Which binder side chains suit the TusA-family sulfurtransferase from Chloroflexota? A nanobody worked through round by round

This site poses a mixed chemical problem. The target is a small TusA-family sulfurtransferase from Chloroflexota, and the surface in question combines oily side chains from two helices and neighboring strands with a rim of polar and charged groups. Strand backbone is also within reach for hydrogen bonding. A binder has to cover the oily part, satisfy the polar part, and fit both at once.

The binder is a nanobody, numbered here sequentially along the chain. Everything below, structures and outcomes alike, comes from computation; nothing was measured at the bench.

Target sequence: MNNSQSAITLDMRGEICPTPLIKAMEAMKGAEKGQSIDMITDFLPAILTVSNAALKEGWNINVELIAEKEWIVRLIPVANKT
Starting nanobody: QVQLQESGGGLVQAGGSLRLSCAASGTIYGIIVSGWYRQAPGKEREFVATIASDGSTNYADSVKGRFTISRDNAKNTVYLQMNSLKPEDTAVYYCAVMALLGAGSRRYEVYWGQGTQVTVSS

Predicted starting complex, target first:
Amino acid sequence: MNNSQSAITLDMRGEICPTPLIKAMEAMKGAEKGQSIDMITDFLPAILTVSNAALKEGWNINVELIAEKEWIVRLIPVANKT
Amino acid sequence: QVQLQESGGGLVQAGGSLRLSCAASGTIYGIIVSGWYRQAPGKEREFVATIASDGSTNYADSVKGRFTISRDNAKNTVYLQMNSLKPEDTAVYYCAVMALLGAGSRRYEVYWGQGTQVTVSS
């Protein structure tokens, strides 16, 4: 990605359902063209729930362990695609 | 990569029990969390239960005390024991796993099964 746009960061550590899903959906709706979203979470069910919603909305997902029991869920818009 | 197959669904009377199984196959480097989700007609898919690699579990409030998630790591299979079933438990049940993309990787991917129907008659 060669644009200078920063990802939207959602710090969801300490949050449980439904908050991570609600915030991720809001962020996907409000994201600018090509803007990715980084959700930080320590609640594994949220990763699965948000991943399902993001795929349905046309986003790619990657998940990475960034610290002990902390994950970043990256929502990546599909190839600037429609 | 990873394919998931649910089984064990069916028709059961209210108050009855079912045990769902979800077998993972393919190239599996490690599963960090497995879970069950369900979708009733006309509703969004909702969280039911998860089990993490460290053995910790999480349940939706609507199923606590009635459903138990477990796993057999040797078979890469996760189970959902559903007791005291109610008509409102009627749904397609989906399993999901988050699995390591490769040896030594810090990256994971989420895989979903095709679903198994559970119908609870009153």

In the starting model, the binder's Ile32 and Met98 lay against the target's Trp71, Val33 covered Leu44 and Leu48, and Thr50 and Asn58 sat on Pro45. Tyr37 and Arg45 made hydrogen bonds to the helices, Glu44 paired with Lys56, and the third CDR loop ran along the strand at Val63 and Leu65. Each round changed one or two residues of the best design so far.

Round 1 combined p.Thr50Asp in the second CDR loop with p.Arg107Asn in the third. Variant vs. the best design so far, in predicted binding: a large advantage to the best design so far, which was kept. Thr50 had rested on the target's Pro45, and Arg107 had lightly touched Asn62 and Val63. The model could not settle on a pose for the variant, so there are no new contacts to read. A charged Asp is probably a poor partner for nonpolar Pro45, but the two changes can't be separated.

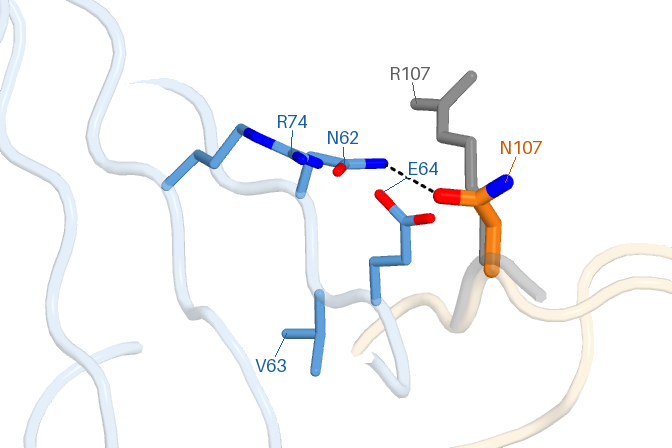
Close-up of p.Arg107Asn near the target's Asn62, Val63, Glu64 and Arg74, with the old side chain in gray, the new one in orange and the target's residues in blue. Dashes in these pictures mark polar contacts in a single prediction; the description keeps to bonds found in a majority of the models.

Round 2 paired p.Gly35Thr, at the end of the first CDR loop, with p.Val97Met, at the start of the third. The predicted interaction between the target and this variant suffered, so the best design so far stayed. Both original residues only brushed the target's Leu48; Thr35 still did, while Met97 lost steady contact. Ala52 gained a contact with Leu44, but the binder's Tyr37 lost its hydrogen bonds to the Pro45 backbone and to Thr49. Losing that polar anchoring is the likeliest reason, though which change caused it is unclear.

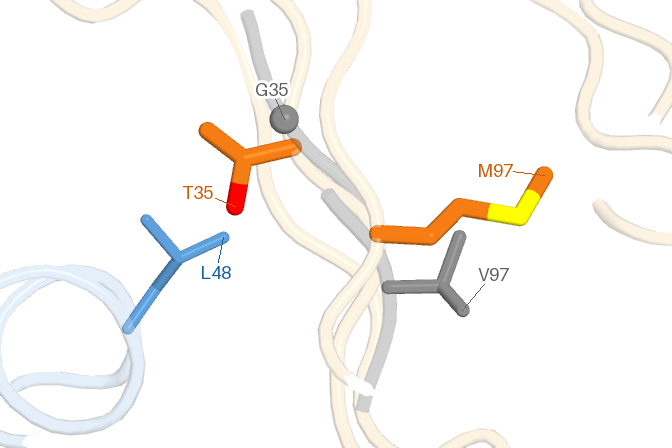
Close-up of p.Gly35Thr and p.Val97Met near the target's Leu48.

Round 3 brought p.Gly35Leu together with p.Asn58Tyr, the latter at the edge of the second CDR loop. With both in place, the complex was expected to be far less stable, and the best design so far was kept. Gly35 had grazed Leu48, and Asn58 had covered the target's Phe43 and Pro45. The variant gave no pose the model could trust, so the contacts explain nothing here. Leu is much larger than Gly, and crowding at position 35 is one possibility; Tyr58 can't be judged from this pair.

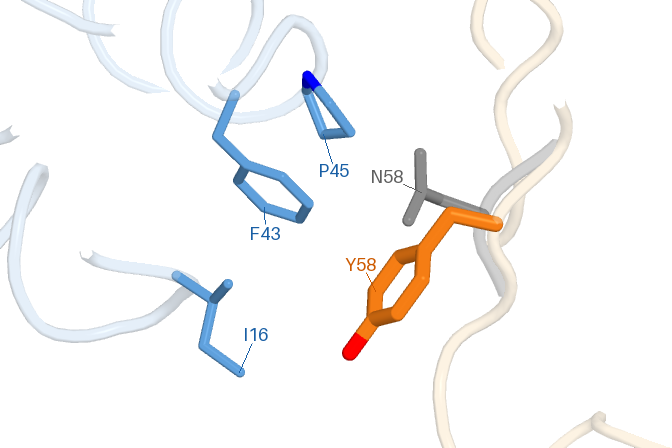
Close-up of p.Asn58Tyr, with the variant laid onto the earlier design's pose, near the target's Ile16, Phe43 and Pro45.

Round 4 joined p.Ala52Thr in the second CDR loop to p.Tyr108Ser in the third. I'd call the pair a predicted winner for binding the target, and it became the best design so far. Ala52 had only skimmed Leu44, whereas Thr52 rested firmly on it. Ser108 kept the backbone-to-backbone hydrogen bond with Val63 but gave up the Tyr side chain's contact there, and Glu44 lost its salt bridge with Lys56. The added contact from the larger Thr52 may have outweighed those losses, but the pair doesn't show what each change contributed.

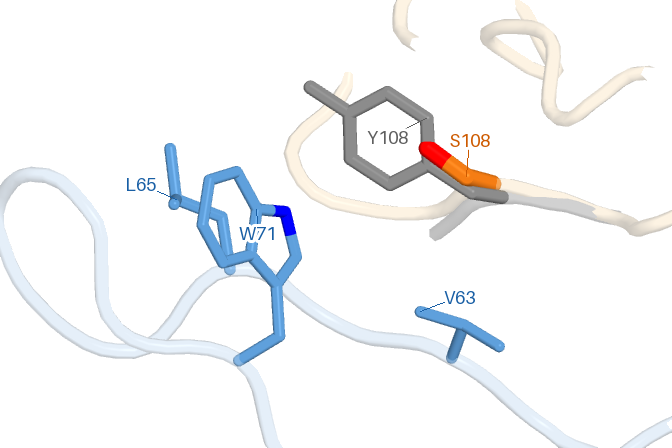
Close-up of p.Tyr108Ser near the target's Val63, Leu65 and Trp71.

Round 5 put p.Met98Ala alongside p.Ser108Tyr, both in the third CDR loop. With them, the predicted affinity of the binder for the target rose, and this variant became the best design so far. Met98 had covered Ile47, Val63 and Trp71; Ala98 merely brushed Ile47 and Leu48. Tyr108 kept the backbone bond to Val63 and now lay against both Val63 and Trp71. Ile32 also reached Trp71, and Glu44 regained its salt bridge with Lys56, while Tyr37 lost its hydrogen bond to the Pro45 backbone. An aromatic side chain on Trp71 plausibly made up for the missing Met, though the two changes were only seen together.

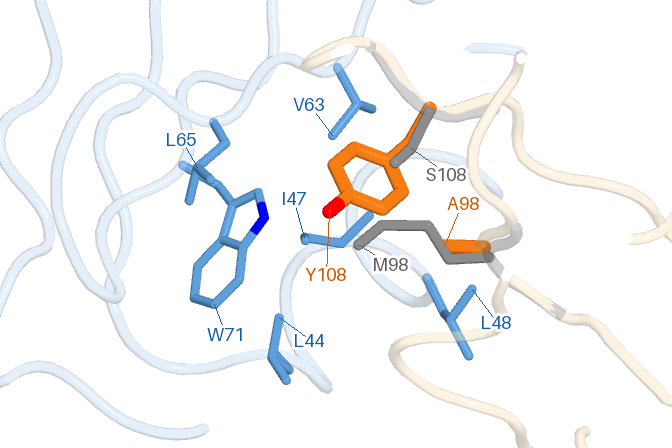
Close-up of p.Met98Ala and p.Ser108Tyr near the target's Leu44, Ile47, Leu48, Val63, Leu65 and Trp71.

Round 6 made a single change, p.Asn58Phe, at the edge of the second CDR loop. p.Asn58Phe vs. the best design so far: stronger, by prediction, and so carried forward. Asn58 had been touching Phe43 alone; Phe58 covered both Phe43 and Pro45. Nearby, Tyr37 gained contact with Asn52, and Arg45 exchanged its side-chain contact with Asn52 for a hydrogen bond from its own backbone. A nonpolar aromatic ring probably suits Phe43 and Pro45 better than a polar amide does.

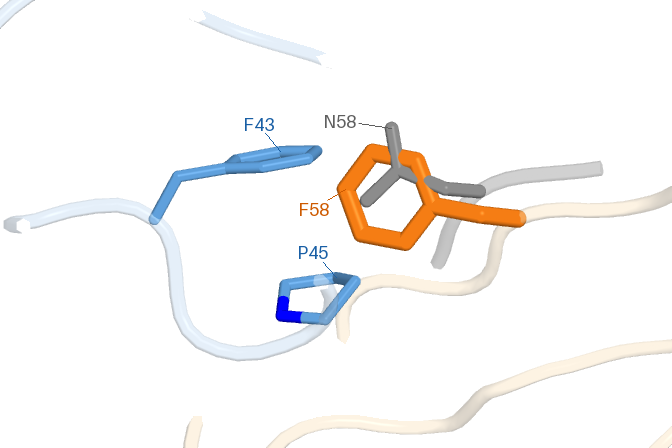
Close-up of p.Asn58Phe near the target's Phe43 and Pro45.

Round 7 tested p.Ile32Phe in the first CDR loop with p.Thr50Tyr in the second. Variant vs. the best design so far, in predicted binding: a large advantage to the best design so far, which remained in place. Ile32 had been lying against Leu44 and Trp71, and Thr50 against Pro45. No reliable pose emerged for the variant, so the fate of those contacts is unknown. Both replacements are bulkier, and there may not be room for one or both.

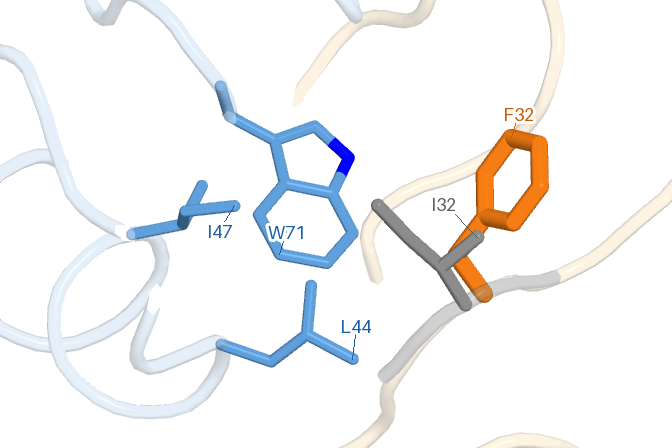
Close-up of p.Ile32Phe near the target's Leu44, Ile47 and Trp71.

Round 8 matched p.Gly35Leu with p.Tyr108Phe. The interaction between the target and this variant was predicted to suffer badly, and the best design so far stayed. Phe108 kept every listed contact of Tyr108: the backbone bond to Val63 and the packing on Val63 and Trp71. Leu35 gained a firmer hold on Leu48, and Val33 reached Pro45. Tyr37, however, lost its contact with Leu48 and its hydrogen bonds to Thr49. The bulk of Leu35 may have disturbed Tyr37, although the pairing leaves some doubt.

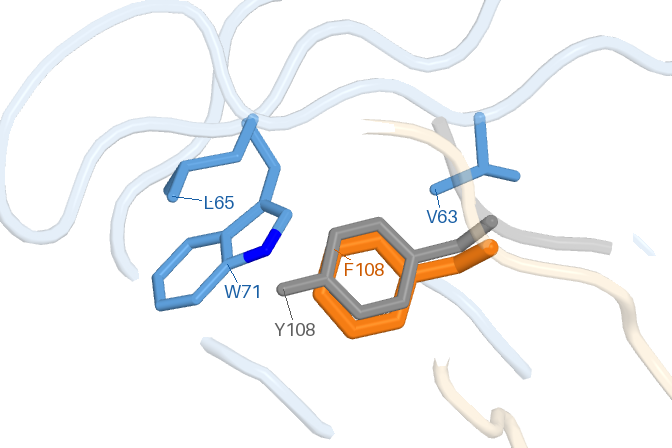
Close-up of p.Tyr108Phe near the target's Val63, Leu65 and Trp71.

Round 9 changed the third CDR loop twice, with p.Arg106Ser and p.Val110Glu. Assuming the binder acquired both, the complex was expected to be much less stable, so neither was carried forward. The Arg106 side chain had bonded to the backbone of Leu65 and Ile66; Ser106 bonded to Glu64 instead, keeping only the backbone pairing with Leu65. Val110 had covered Leu48 and Ser51, while Glu110 touched Ser51 and Ile61. Arg45 also lost its backbone bond to Asn52. Removing a positive charge near Glu64 and placing a negative one in an oily spot could both hurt, and the pair can't apportion the damage.

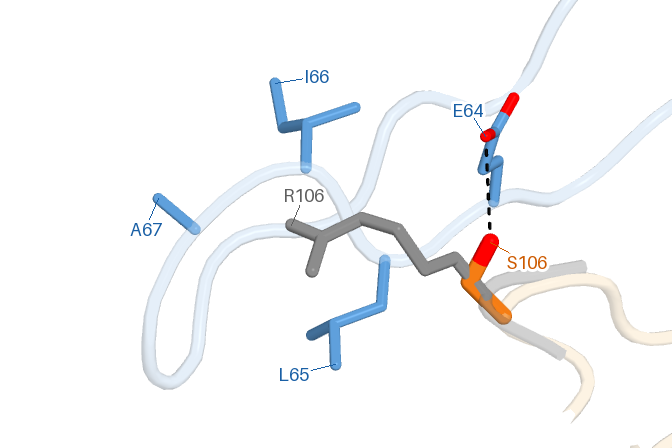
Close-up of p.Arg106Ser near the target's Glu64, Leu65, Ile66 and Ala67.

Round 10 combined p.Ala98Leu and p.Tyr108Arg, again in the third CDR loop. I'd call this pair a clear predicted loser for binding the target, and the best design so far was kept. Leu98 gained contact with Val63, but Arg108 kept only its packing on Val63, losing the backbone bond there and the contact with Trp71. Tyr37 let go of Thr49's backbone, and the salt bridge from Glu44 to Lys56 disappeared. Charged, non-aromatic Arg is probably a weak stand-in for Tyr beside Trp71, but Leu98 may share the blame.

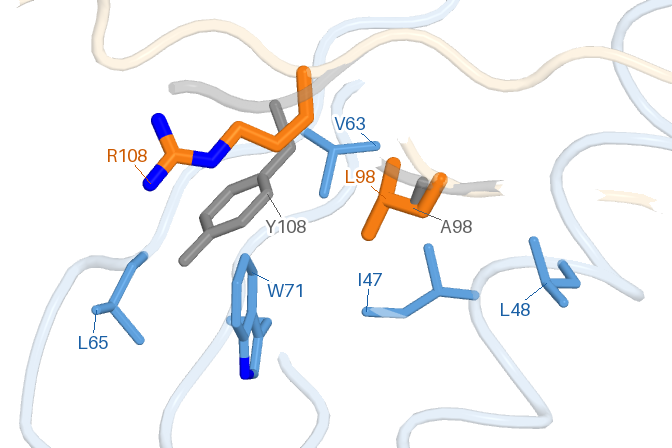
Close-up of p.Tyr108Arg and p.Ala98Leu near the target's Ile47, Leu48, Val63, Leu65 and Trp71.

Round 11 introduced p.Thr50Ile in the second CDR loop and p.Ala96Ile at the start of the third. With both, the predicted affinity of the binder for the target fell sharply, and the best design so far stayed. The direct contacts don't explain it: Ile50 held Pro45 and added Leu48, and Ile96 still covered Leu48 as Ala96 had. The losses came elsewhere, in Tyr37's hydrogen bond to Thr49, Glu44's packing against Lys56 and Arg45's backbone bond to Asn52. The extra bulk may have gained oily contact at the expense of polar ones.

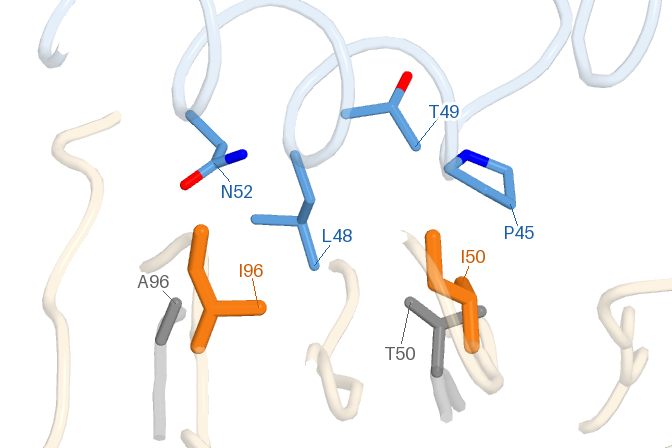
Close-up of p.Thr50Ile and p.Ala96Ile near the target's Pro45, Leu48, Thr49 and Asn52.

Round 12 made one change, p.Tyr108Asn. p.Tyr108Asn vs. the best design so far: much weaker, by prediction, and not adopted. Tyr108 had bonded to Val63 through its backbone and covered Val63 and Trp71; Asn108 held no steady contact with the target. Glu44's packing on Lys56 and Arg45's backbone bond to Asn52 went too. Small, polar Asn offers no aromatic surface for Trp71, the probable reason. Ser108 had fared better in round 4, but there Met98 still covered Trp71.

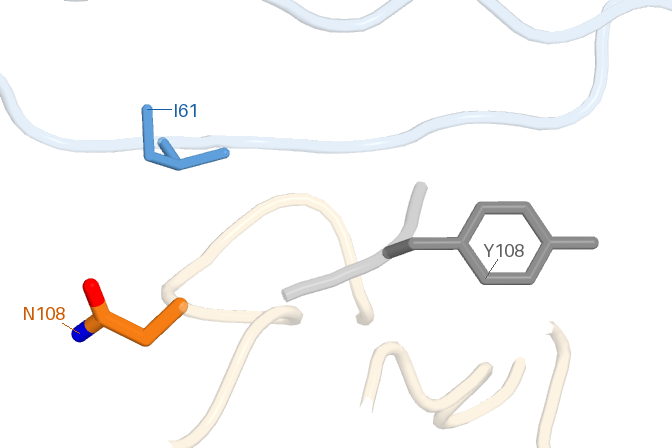
Close-up of p.Tyr108Asn, with the old binder laid onto the new pose, near the target's Ile61.

Round 13 set p.Ser34Arg, in the first CDR loop, beside p.Tyr108Arg. Variant vs. the best design so far, in predicted binding: a large advantage to the best design so far, which was retained. Ser34 had just touched Leu48, and Tyr108 had made its usual contacts with Val63 and Trp71. The model found no dependable pose for the variant. Arg is a doubtful match for these nonpolar neighbors at either position, but the two effects remain tangled.

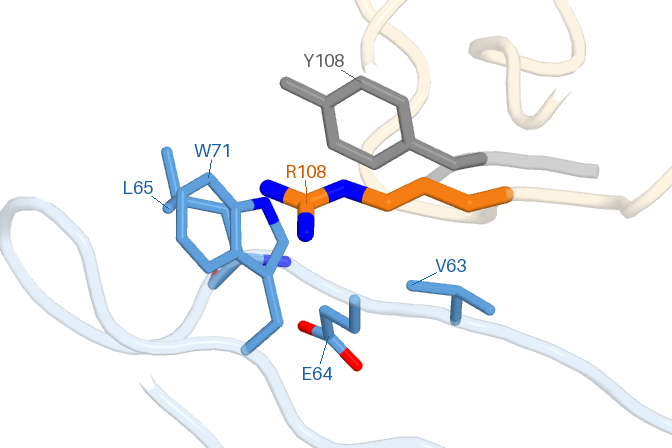
Close-up of p.Tyr108Arg, with the variant laid onto the earlier design's pose, near the target's Val63, Glu64, Leu65 and Trp71.

Round 14 tried p.Ala103Pro and p.Arg106Lys in the third CDR loop. The interaction between the target and this variant was predicted to be essentially unaffected, and the best design so far was left as it was. Position 103 had no steady contact before or after. Lys106 kept the backbone pairing with Leu65 but lost the side-chain bonds to the backbone of Leu65 and Ile66. Keeping a positive charge near Glu64 may have softened that loss.

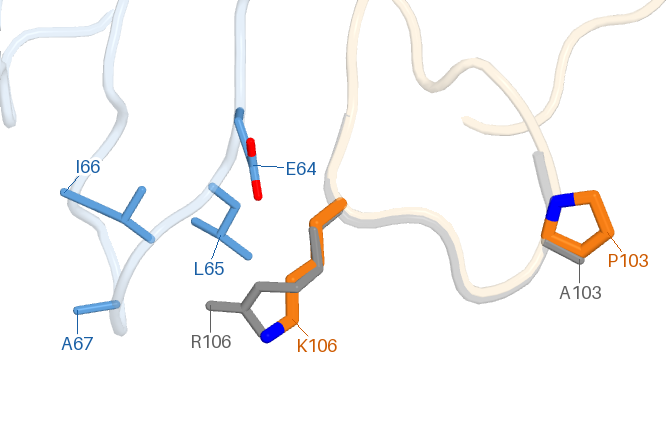
Close-up of p.Arg106Lys and p.Ala103Pro near the target's Glu64, Leu65, Ile66 and Ala67.

Round 15 changed the same position alone, with p.Arg106Pro. Assuming the binder acquired it, the complex was expected to be less stable, so Arg106 stayed. Pro106 rested on Glu64 and kept the backbone pairing with Leu65, but the side-chain bonds to the backbone of Leu65 and Ile66 were gone. Unlike Lys, Pro also carries no positive charge to set beside Glu64, which may be why it fared worse.

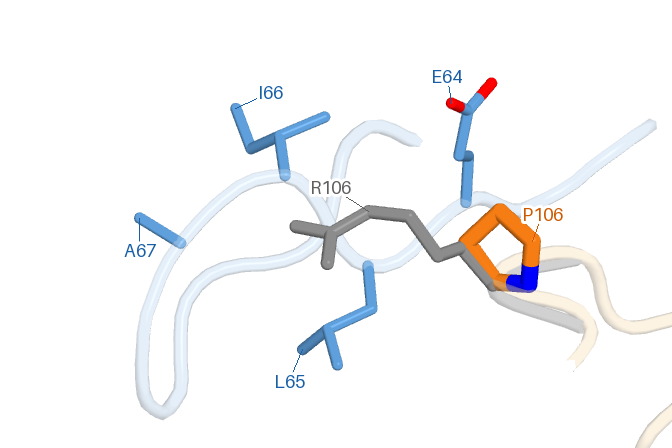
Close-up of p.Arg106Pro near the target's Glu64, Leu65, Ile66 and Ala67.

Round 16 coupled p.Val33Ile in the first CDR loop with p.Phe58Val in the second. I'd call this pair a strong predicted loser for binding the target, and the best design so far was kept. Ile33 held Leu44 and Leu48 and added Pro45, while Val58 still touched Phe43 and Pro45. Yet Tyr37 lost its contact with Asn52, and Arg45 lost both of its hydrogen bonds there. Val is smaller than Phe and has no ring to lay on Phe43, a plausible cause, but Ile33 can't be cleared.

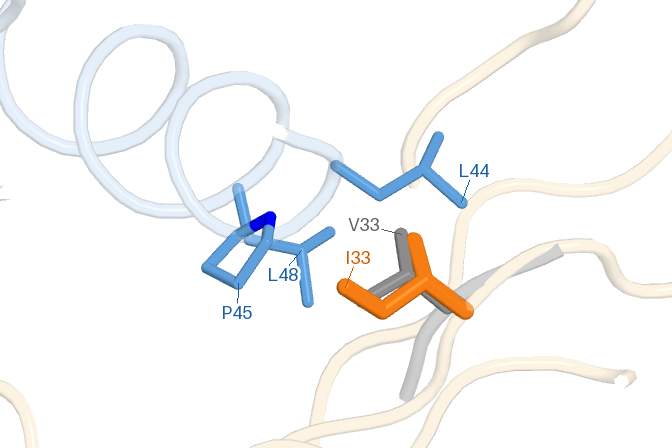
Close-up of p.Val33Ile near the target's Leu44, Pro45 and Leu48.

Round 17 tested p.Ser34Pro with p.Phe58Leu. With both, the predicted affinity of the binder for the target dropped steeply, and neither change was adopted. Ser34 had lightly touched Leu48, and Phe58 had covered Phe43 and Pro45. The variant yielded no trustworthy pose, so its contacts can't be compared. Leu is oily but lacks the aromatic ring, which may matter at 58; Pro34 could equally be responsible.

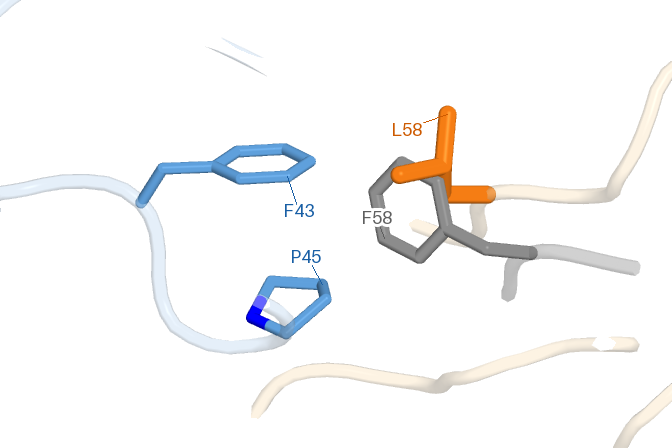
Close-up of p.Phe58Leu near the target's Phe43 and Pro45.

The best design overall was therefore the one from round 6. It differs from the start by p.Ala52Thr, p.Asn58Phe and p.Met98Ala, with Tyr108 back in place, and its predicted advantage over the start is large.

Best nanobody overall: QVQLQESGGGLVQAGGSLRLSCAASGTIYGIIVSGWYRQAPGKEREFVATITSDGSTFYADSVKGRFTISRDNAKNTVYLQMNSLKPEDTAVYYCAVAALLGAGSRRYEVYWGQGTQVTVSS

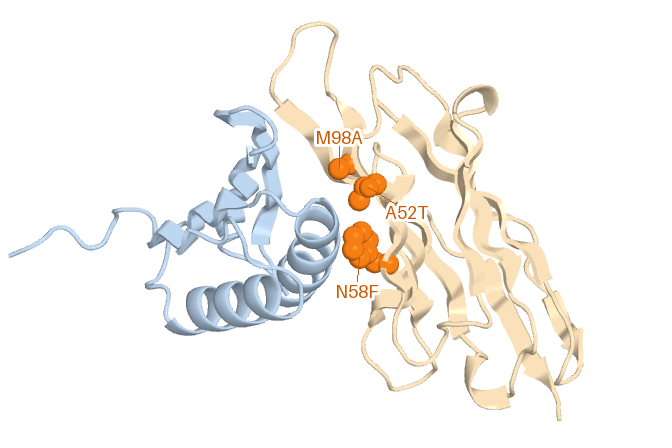
The whole final complex, with the target in pale blue, the binder in pale orange and the side chains that differ from the start as orange spheres.

What does this target want from a binder? The predictions favor a snug oily center. Ile32 and Val33 cover Leu44, with Ile32 also on Trp71 and Val33 on Leu48; Thr52 covers Leu44 and Pro45. Position 58 wants an aromatic, nonpolar side chain over Phe43 and Pro45: Phe beat Asn on its own, while Val and Leu did poorly in company. Position 108 favors Tyr against Val63 and Trp71. Asn failed there alone, Arg failed twice in pairs, and Phe kept the contacts but remains unresolved.

Around that center, the predictions favor keeping the polar bonds: Tyr37 to Thr49, Arg45 to Asn52, and Glu44 to Lys56. At 106, a positive charge looks useful beside Glu64, with Arg and Lys about equal and Pro worse. Arg107 forms a salt bridge with Glu64 in the final model, though it also sits close to the like-charged Arg74. Val110 is best left nonpolar over Leu48, with the caution that Glu110 was only tested beside another change.

The main thing to avoid is bulk where the fit is already close. Leu at 35 went badly in both pairs that carried it, and every replacement of Thr50, whether charged, aromatic or oily, came in a pair that did much worse. None of those pairs proves the point alone, but together they favor leaving Gly35 and Thr50 as they are.